# Side-chain replacements in a minibinder against the nicotinate dehydrogenase FAD-subunit

The target was an archaeal nicotinate dehydrogenase FAD-subunit.

Target sequence: MVSLYDIQVFTPRTLEEALELLDKMGGRTKIIAGGTDLIIQMRHGLAPRRDLINIYGLRELRYIREEHGMVRIGALTTFSEIAASEPIQKHVPFLAEAANTIGSIQIMNKATIGGNLVNASPAADSLPPLYVLDASVKIVGRKGERTVSIERFYKGYKKMDIAPDEILAEISFKIPDTDGRGLFFKHGLRLGDAISVVNGAVWMRRREGVIEDVKISLGAVAPTVVRARRSEEILKGAKPDDENLRQAARAVIHDISPIDDVRGSAGYRAEMAVNYVYMALKRLVMGR

Starting binder sequence: MKERTWEELQEIKDQKGEAFYKLFKALGVTDEELEKNGGKLTEEEYQALQEKAGIASPELQDELPDRFLELYDEGYSADEIAESLVELAKERQ

The two are predicted to dock like this:
Amino acid sequence: MVSLYDIQVFTPRTLEEALELLDKMGGRTKIIAGGTDLIIQMRHGLAPRRDLINIYGLRELRYIREEHGMVRIGALTTFSEIAASEPIQKHVPFLAEAANTIGSIQIMNKATIGGNLVNASPAADSLPPLYVLDASVKIVGRKGERTVSIERFYKGYKKMDIAPDEILAEISFKIPDTDGRGLFFKHGLRLGDAISVVNGAVWMRRREGVIEDVKISLGAVAPTVVRARRSEEILKGAKPDDENLRQAARAVIHDISPIDDVRGSAGYRAEMAVNYVYMALKRLVMGR
Amino acid sequence: MKERTWEELQEIKDQKGEAFYKLFKALGVTDEELEKNGGKLTEEEYQALQEKAGIASPELQDELPDRFLELYDEGYSADEIAESLVELAKERQ
């Protein structure tokens, strides 16, 4: 256990100031926004002690905007704000549902979407909806900014396409077509209901009697959230009959690599993933 | 794999939670530890409880959830399942 009293905390007033501090100090500082997971990690010796740059008060990173057919969410936007947002509830209610499952209301009021993404839990409830939305993240540094698809942002277990002197500033996605439907699901434990055994999202658009497009994502079944590409390929262009849905659901096993733990064995997680995807597909096909 | 309805999936979630709560309790984890933050434990906190209970080994990580699901499918109650899980955990210690 380490004391935090001899660690300096810098509180920049603007994004530009934060980036200047990061540039000058390199990898010797850590960014906090919400801060609870990092503090716990430092107390348990799971993270190196470092001086902190607190960006929680940067209001320029706290927003939800709908513009030009896009939704843009500032990285310091809380999950309470996302869950209550009219654009989110209207266009992507399955993302609002995922935000409501992040934790208690106290956690939702403090936890930010940017902090959640850089924490990089394979089980993060926000990620499966963002994956089926083909979301992008904007990453800013002193020398410029770049936009990366969320799927490419995660390179492996707790490995992200972000440098120590960069800040995740925004998450964005195109508003889905109004004739498409999405669904979020979570299978957690009673004890750690905030920790998923399996979570996922499915989005589907049907036209002319077939599944024209479908996106399936699964969390907690691999080192990163995955798209179930094999299952998507089975369904694209297929009739939405039960046999096709079953075949697609069973095919998720080709895209997952679950680990064993007491929350769920690899076999248990695979069985839950298949069943949840099948039931999600059926519910979307029934128009519900 | 066995086909399951949405209602069955929710029941499995609830029964597993109840059985594992009882398993942790029988292996020395307290209610206070299990109910921290309303039961919203971090991955690190949950791992620590598994270690305290002596069930973090690879063998038990594989066997305990599979035994739960097998007994659930055979119609056993969460209490009966928890007793079996405790017995299994102690055999491996």

All structures, and every gain, loss or lack of change in binding, were computed rather than measured.

## 1. Thr42→Ser and Pro65→Trp

The binder with Thr42→Ser and Pro65→Trp was predicted to bind less avidly than the reference, initially the starting design. Binder Thr42, in a loop, had only grazed target Ile195, whereas Pro65, in helix 4, had rested against target Val262, Gly264, Ser265 and Tyr268. The variant could not be placed reliably on the target. Tryptophan may have been too bulky, although the two effects were not separated.

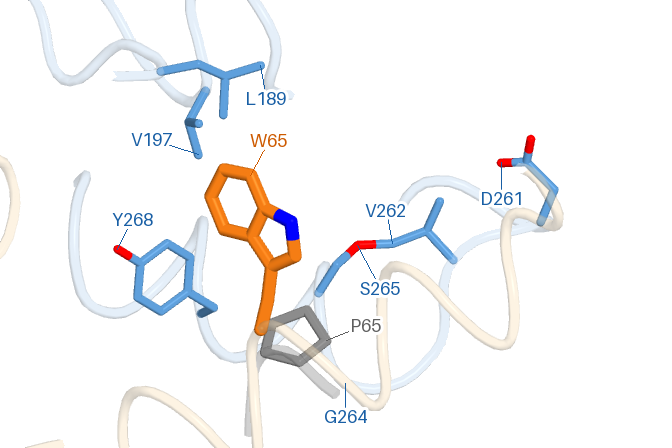
Pro65→Trp near target Val262, Gly264, Ser265 and Tyr268, with the old side chain gray, the new one orange and target residues blue. Throughout, dashed lines are the polar contacts of just the one model drawn; the text goes by what most predictions agree on, which may be fewer bonds.

## 2. Glu18→Lys and Leu69→Ser

When Glu18→Lys and Leu69→Ser were made, predicted binding fell sharply, and no dependable complex emerged. Binder Glu18 had lain at the edge of contact with target Arg190, and Leu69, in helix 4, against target Tyr268. Either placing a positive charge near the arginine or removing hydrophobic cover from the tyrosine could have been costly.

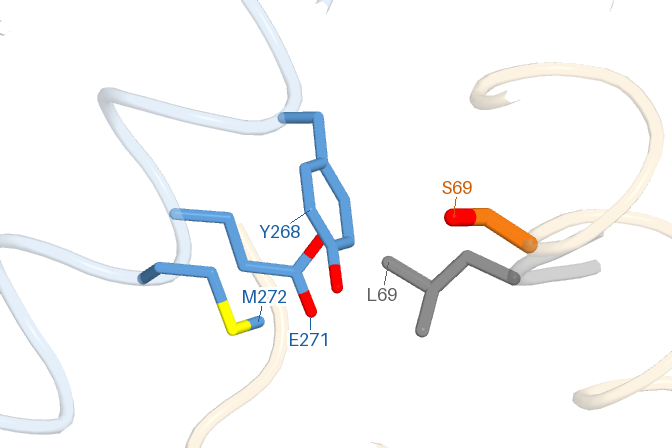
Leu69→Ser with target Tyr268, Glu271 and Met272.

## 3. Leu9→Phe and Glu18→Lys

With Leu9→Phe and Glu18→Lys, computed binding deteriorated greatly versus the reference. Binder Leu9, in helix 1, had nestled against Asn275 and Tyr276 on a target helix, and the variant's position was uncertain. A rigid ring might not have fitted there, but the accompanying charge reversal near target Arg190 obscured the cause.

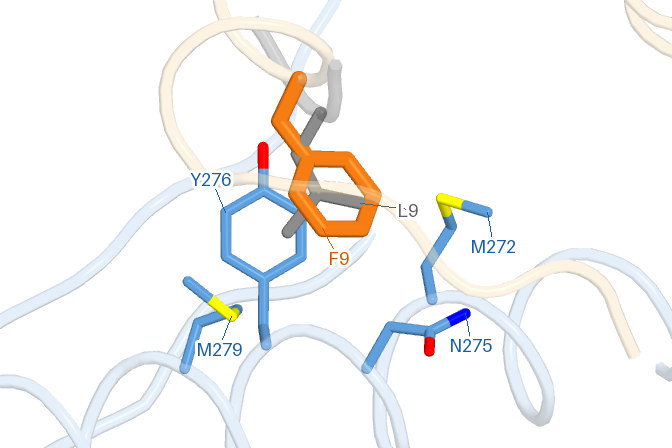
Leu9→Phe with target Met272, Asn275, Tyr276 and Met279.

## 4. Pro65→Glu

The Pro65→Glu replacement was predicted to leave the binder better able to bind the target. Glutamate gave up proline's contacts with target Val262, Gly264 and Ser265, but kept Tyr268 and formed a salt bridge with Arg269. This charge pairing plausibly drove the gain. Elsewhere, binder Glu43 exchanged a salt bridge with target Arg263 for a hydrogen bond to Ser121. The variant became the reference.

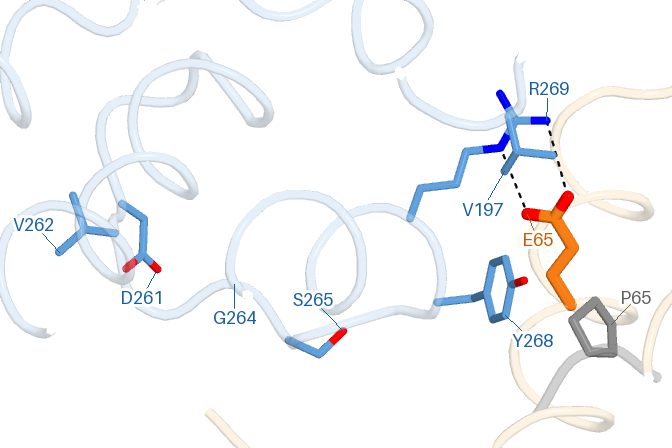
Pro65→Glu with target Val262, Tyr268 and Arg269.

## 5. Lys40→Asn

Versus the reference, the Lys40→Asn variant was predicted to be about an equally good binder. In this binder loop, lysine had merely brushed target Asp193, and asparagine came only marginally into contact with target Gly103, Ser104, Gly192 and Ala194. Neither side chain appeared to contribute much, and the reference was retained.

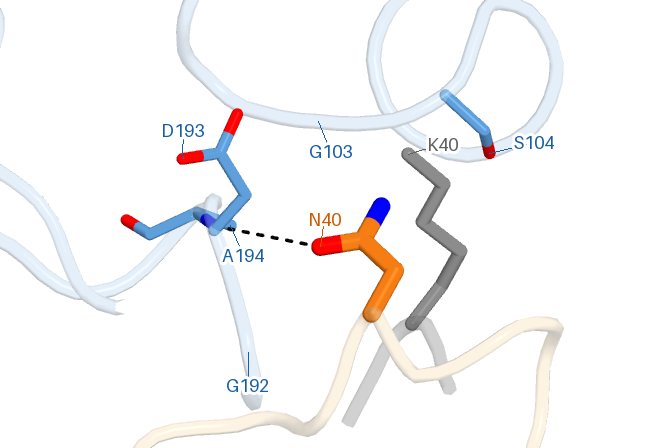
Lys40→Asn with target Gly103, Ser104, Gly192, Asp193 and Ala194.

## 6. Leu9→Phe

Examined alone, Leu9→Phe greatly reduced predicted binding. Binder Leu9 had sat against target Met272, Asn275 and Tyr276, whereas the phenylalanine variant yielded no trustworthy arrangement. The site apparently had too little room for an aromatic ring. This replacement could have sufficed for the loss in variant 3, leaving the effect of Glu18→Lys unresolved.

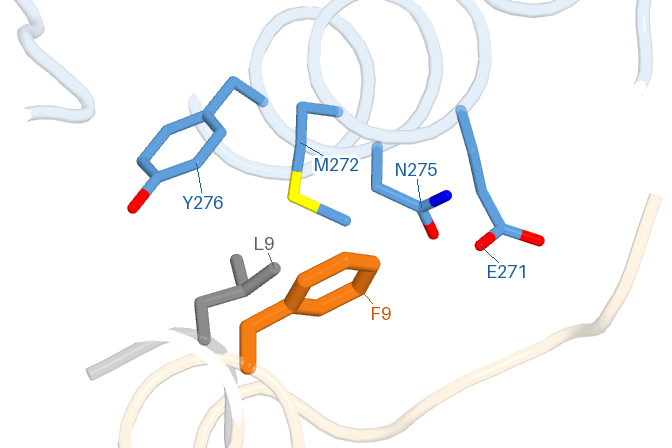
Leu9→Phe with target Glu271, Met272, Asn275 and Tyr276.

## 7. Leu9→Val

The binder with Leu9→Val was expected to bind less avidly than the reference. Valine still met target Asn275 and Tyr276 but no longer reached Met272, and a new contact between binder Lys13 and target His187 evidently did not compensate. Since both a larger and a smaller hydrophobic residue fared worse, the site seemed to select for leucine's size and shape.

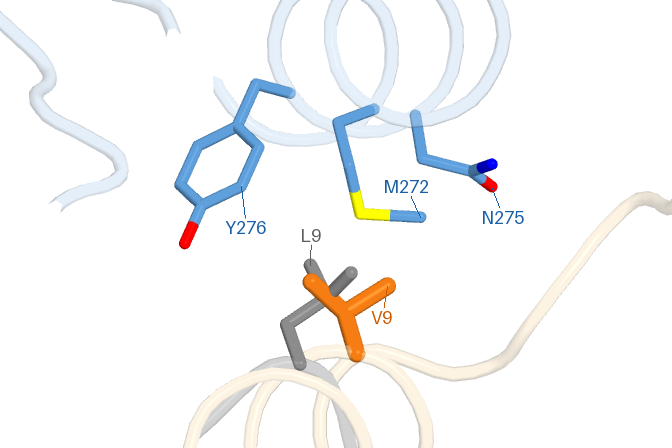
Leu9→Val with target Met272, Asn275 and Tyr276.

## 8. Ile12→Phe and Phe24→His

On introducing Ile12→Phe and Phe24→His, modelled binding dropped steeply. Both positions lay in binder helix 1, where Ile12 had contacted target Tyr268 and Met272, and Phe24 had covered target Leu191. No reliable binding geometry was obtained. Crowding at position 12, a more polar ring beside the leucine, or both could have been responsible.

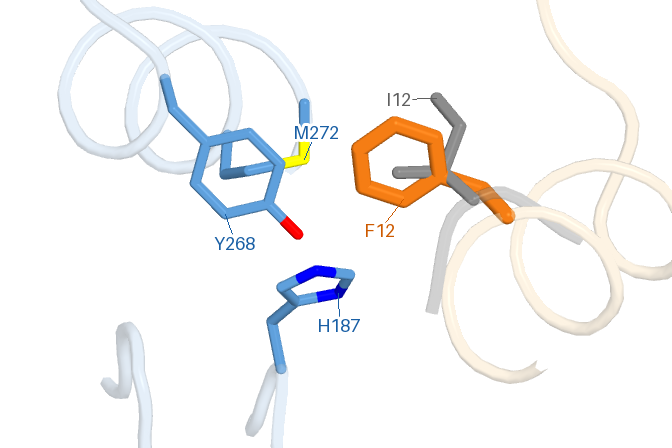
Ile12→Phe with target His187, Tyr268 and Met272, the variant being superimposed on the earlier design's pose.

## 9. Ile12→Phe and Lys13→Arg

With Ile12→Phe and Lys13→Arg, predicted binding was far poorer than for the reference, and the complex was again ill defined. Binder Lys13 had touched target Gly188 and formed a salt bridge with Asp193, which arginine could in principle have preserved. Suspicion therefore fell on the phenylalanine shared with variant 8, which may have crowded target Tyr268 and Met272, although it was never tested alone.

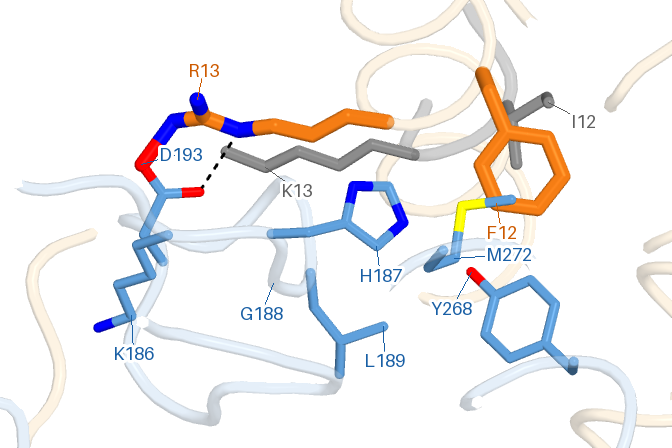
Lys13→Arg and Ile12→Phe with target His187, Gly188, Asp193, Tyr268 and Met272.

## 10. Lys13→Glu and Thr42→Ser

The variant with Lys13→Glu and Thr42→Ser was predicted to be about as able to bind as the reference, which was kept. Binder Glu13 lost the salt bridge to target Asp193, but lay against His187 and Gly188 and hydrogen-bonded to the Gly188 backbone. Binder Ser42 lost threonine's faint contact with target Ile195. Tolerance of the charge reversal suggested that the salt bridge was dispensable, and tolerance of serine pointed toward tryptophan as the liability in variant 1.

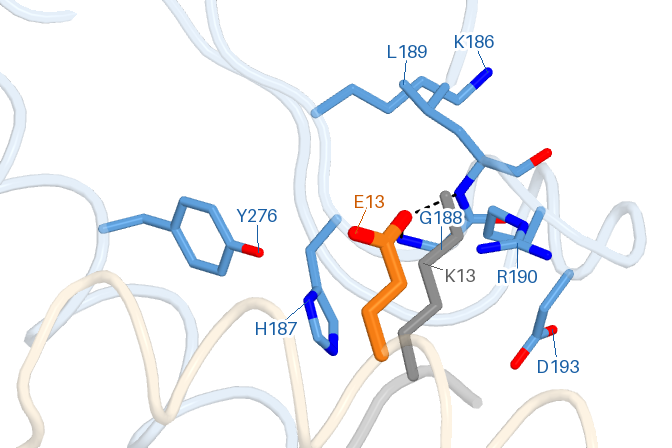
Lys13→Glu with target His187, Gly188 and Asp193.

## 11. Lys13→Gln and Glu65→Gln

Versus the reference, the variant with Lys13→Gln and Glu65→Gln was computed to be the weaker binder. Binder Gln13 made the same target contacts as the tolerated Glu13. Binder Gln65, similar in size to glutamate but uncharged, lost the salt bridge with target Arg269 and only skimmed Tyr268. The loss thus more probably arose at position 65, consistent with a preference for negative charge there.

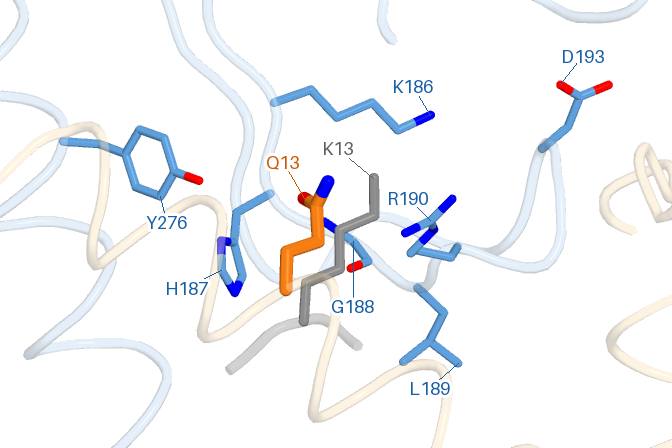
Lys13→Gln with target His187, Gly188 and Asp193.

## 12. Lys16→Ile

The Lys16→Ile replacement enhanced predicted binding. Lysine, in binder helix 1, had leaned on target Tyr268 without a salt bridge. Isoleucine kept that contact and added target Leu189, while binder Lys13 regained contact with target His187. A branched hydrocarbon probably suited these largely nonpolar neighbors better than a charged chain. The variant became the reference.

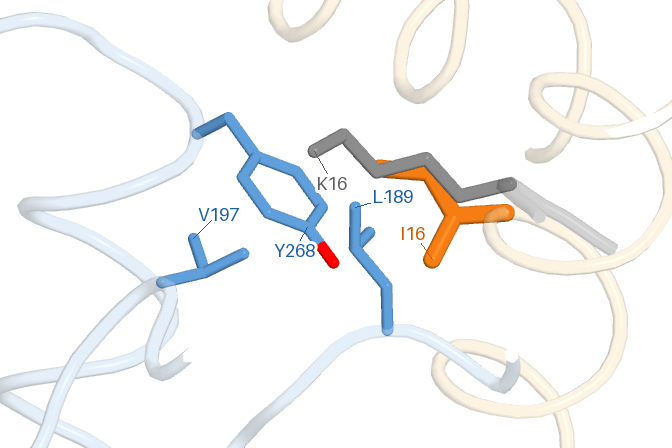
Lys16→Ile with target Leu189, Val197 and Tyr268.

## 13. Asp14→Glu

The binder with Asp14→Glu was expected to bind about as avidly as the reference. Aspartate, in helix 1, had formed a salt bridge with target Arg190, whereas the longer glutamate found no lasting partner. That ion pair may have been worth little, or a new contact between binder Leu69 and target Met272 may have offset its loss. The replacement was not carried forward.

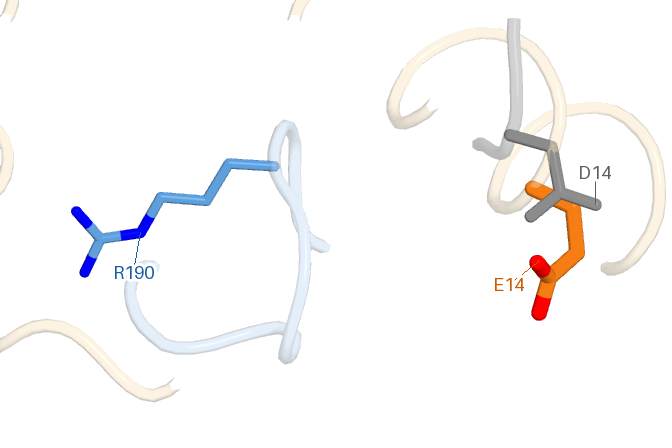
Asp14→Glu with target Arg190.

## 14. Thr42→Met and Val86→Ala

When Thr42→Met and Val86→Ala were made, predicted binding rose. In this reference, binder Thr42 had lain against target Ile107, while methionine only grazed target Asp37. Position 86, in binder helix 5, had no persistent target contact with either side chain. Binder Gln10 gained a hydrogen bond to target Tyr276, but salt bridges to target Asp193 and Arg263 disappeared. These contacts did not explain the gain, and both replacements entered the reference without individual credit.

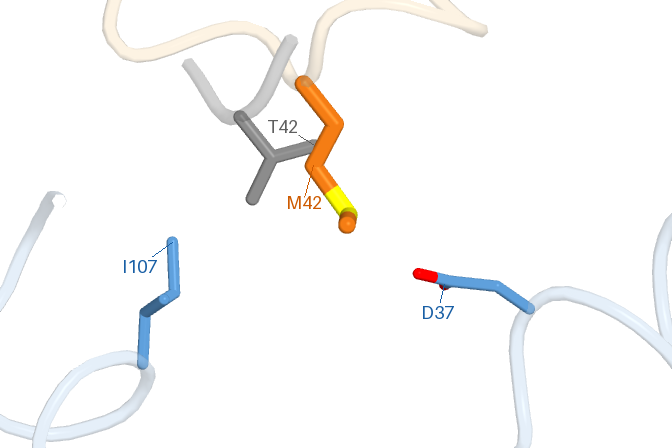
Thr42→Met with target Asp37 and Ile107.

## 15. Lys40→Asn and Tyr46→Ile

With Lys40→Asn and Tyr46→Ile, computed binding improved over the reference. Binder Asn40 settled against target Ser104, which lysine had scarcely reached. In binder helix 3, Ile46 met target Ala194 where tyrosine had met Ile195, while Glu44 gained contacts with target Asp37 and Gln41, and Glu45 with target Ile40. The smaller residue at 46 may have let this helix sit closer. Lys40→Asn had been neutral alone, but in an earlier reference, so a joint effect remained possible. Both were carried forward.

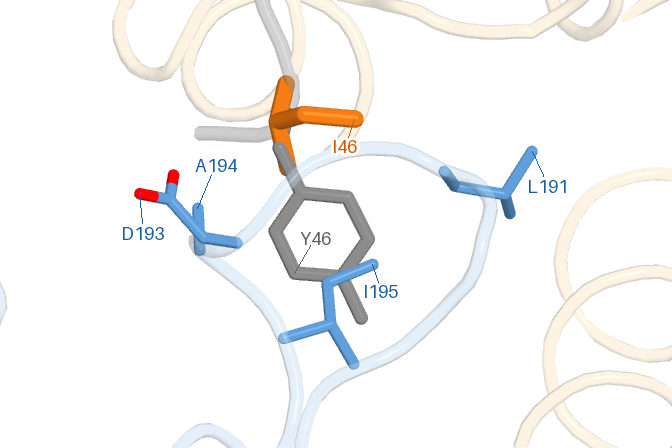
Tyr46→Ile with target Leu191, Ala194 and Ile195.

## 16. Leu9→Asn and Ile16→Val

The variant with Leu9→Asn and Ile16→Val was predicted to be much less able to bind, and it lacked a well-defined position on the target. Binder Leu9 had contacted target Met272, Asn275 and Tyr276, and Ile16 target Ser196 and Tyr268. Making one polar and shortening the other probably weakened the hydrophobic face of helix 1, though their shares were unknown. The reference was retained.

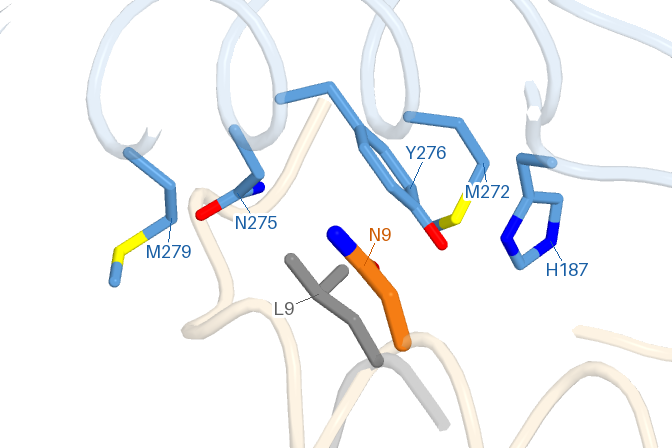
Leu9→Asn with target Met272, Asn275 and Tyr276, the variant being superimposed on the earlier design's pose.

## Final design and target preferences

The best design was variant 15, carrying Lys16→Ile, Lys40→Asn, Thr42→Met, Tyr46→Ile, Pro65→Glu and Val86→Ala. It was predicted to bind far better than the starting design, with a confidently modelled interface.

Final binder sequence: MKERTWEELQEIKDQIGEAFYKLFKALGVTDEELEKNGGNLMEEEIQALQEKAGIASPELQDELEDRFLELYDEGYSADEIAESLAELAKERQ

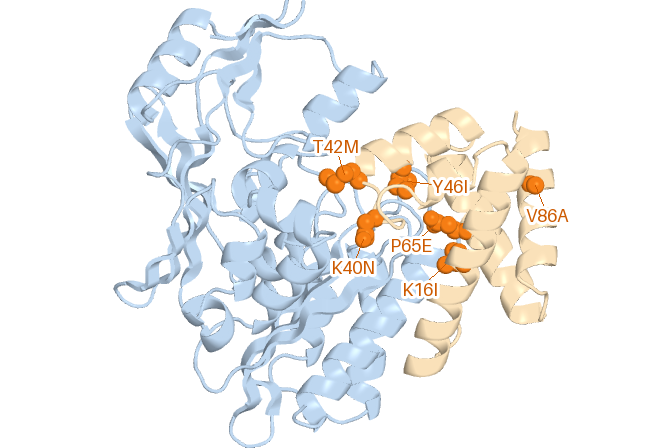
The whole final complex, with the target pale blue, the binder pale orange and side chains differing from the start as orange spheres.

The predictions favored closely fitted aliphatic side chains against the target helix bearing Tyr268, Met272, Asn275 and Tyr276: leucine at binder position 9 and isoleucine at 16, with Ile12 and Leu69 retained. They also favored glutamate at binder position 65, which paired with target Arg269 and, in the final model, hydrogen-bonded to Ser196.

Binder Phe20, Tyr21, Phe24 and Leu34 covered the target loop containing Leu191 and Ile195, and binder Glu3 and Arg4 paired with oppositely charged target residues, though none was tested alone. Binder Met42, which finally rested against target Ile40 and Ile107, and Ile46 were favored only within paired replacements. Salt bridges from binder positions 13 and 14 appeared expendable.

The predictions argued most directly against phenylalanine or valine at binder position 9. On evidence from paired replacements, they also disfavored aromatic bulk at 12 or 65, loss of the charge at 65, and more polar residues at 9, 24 or 69.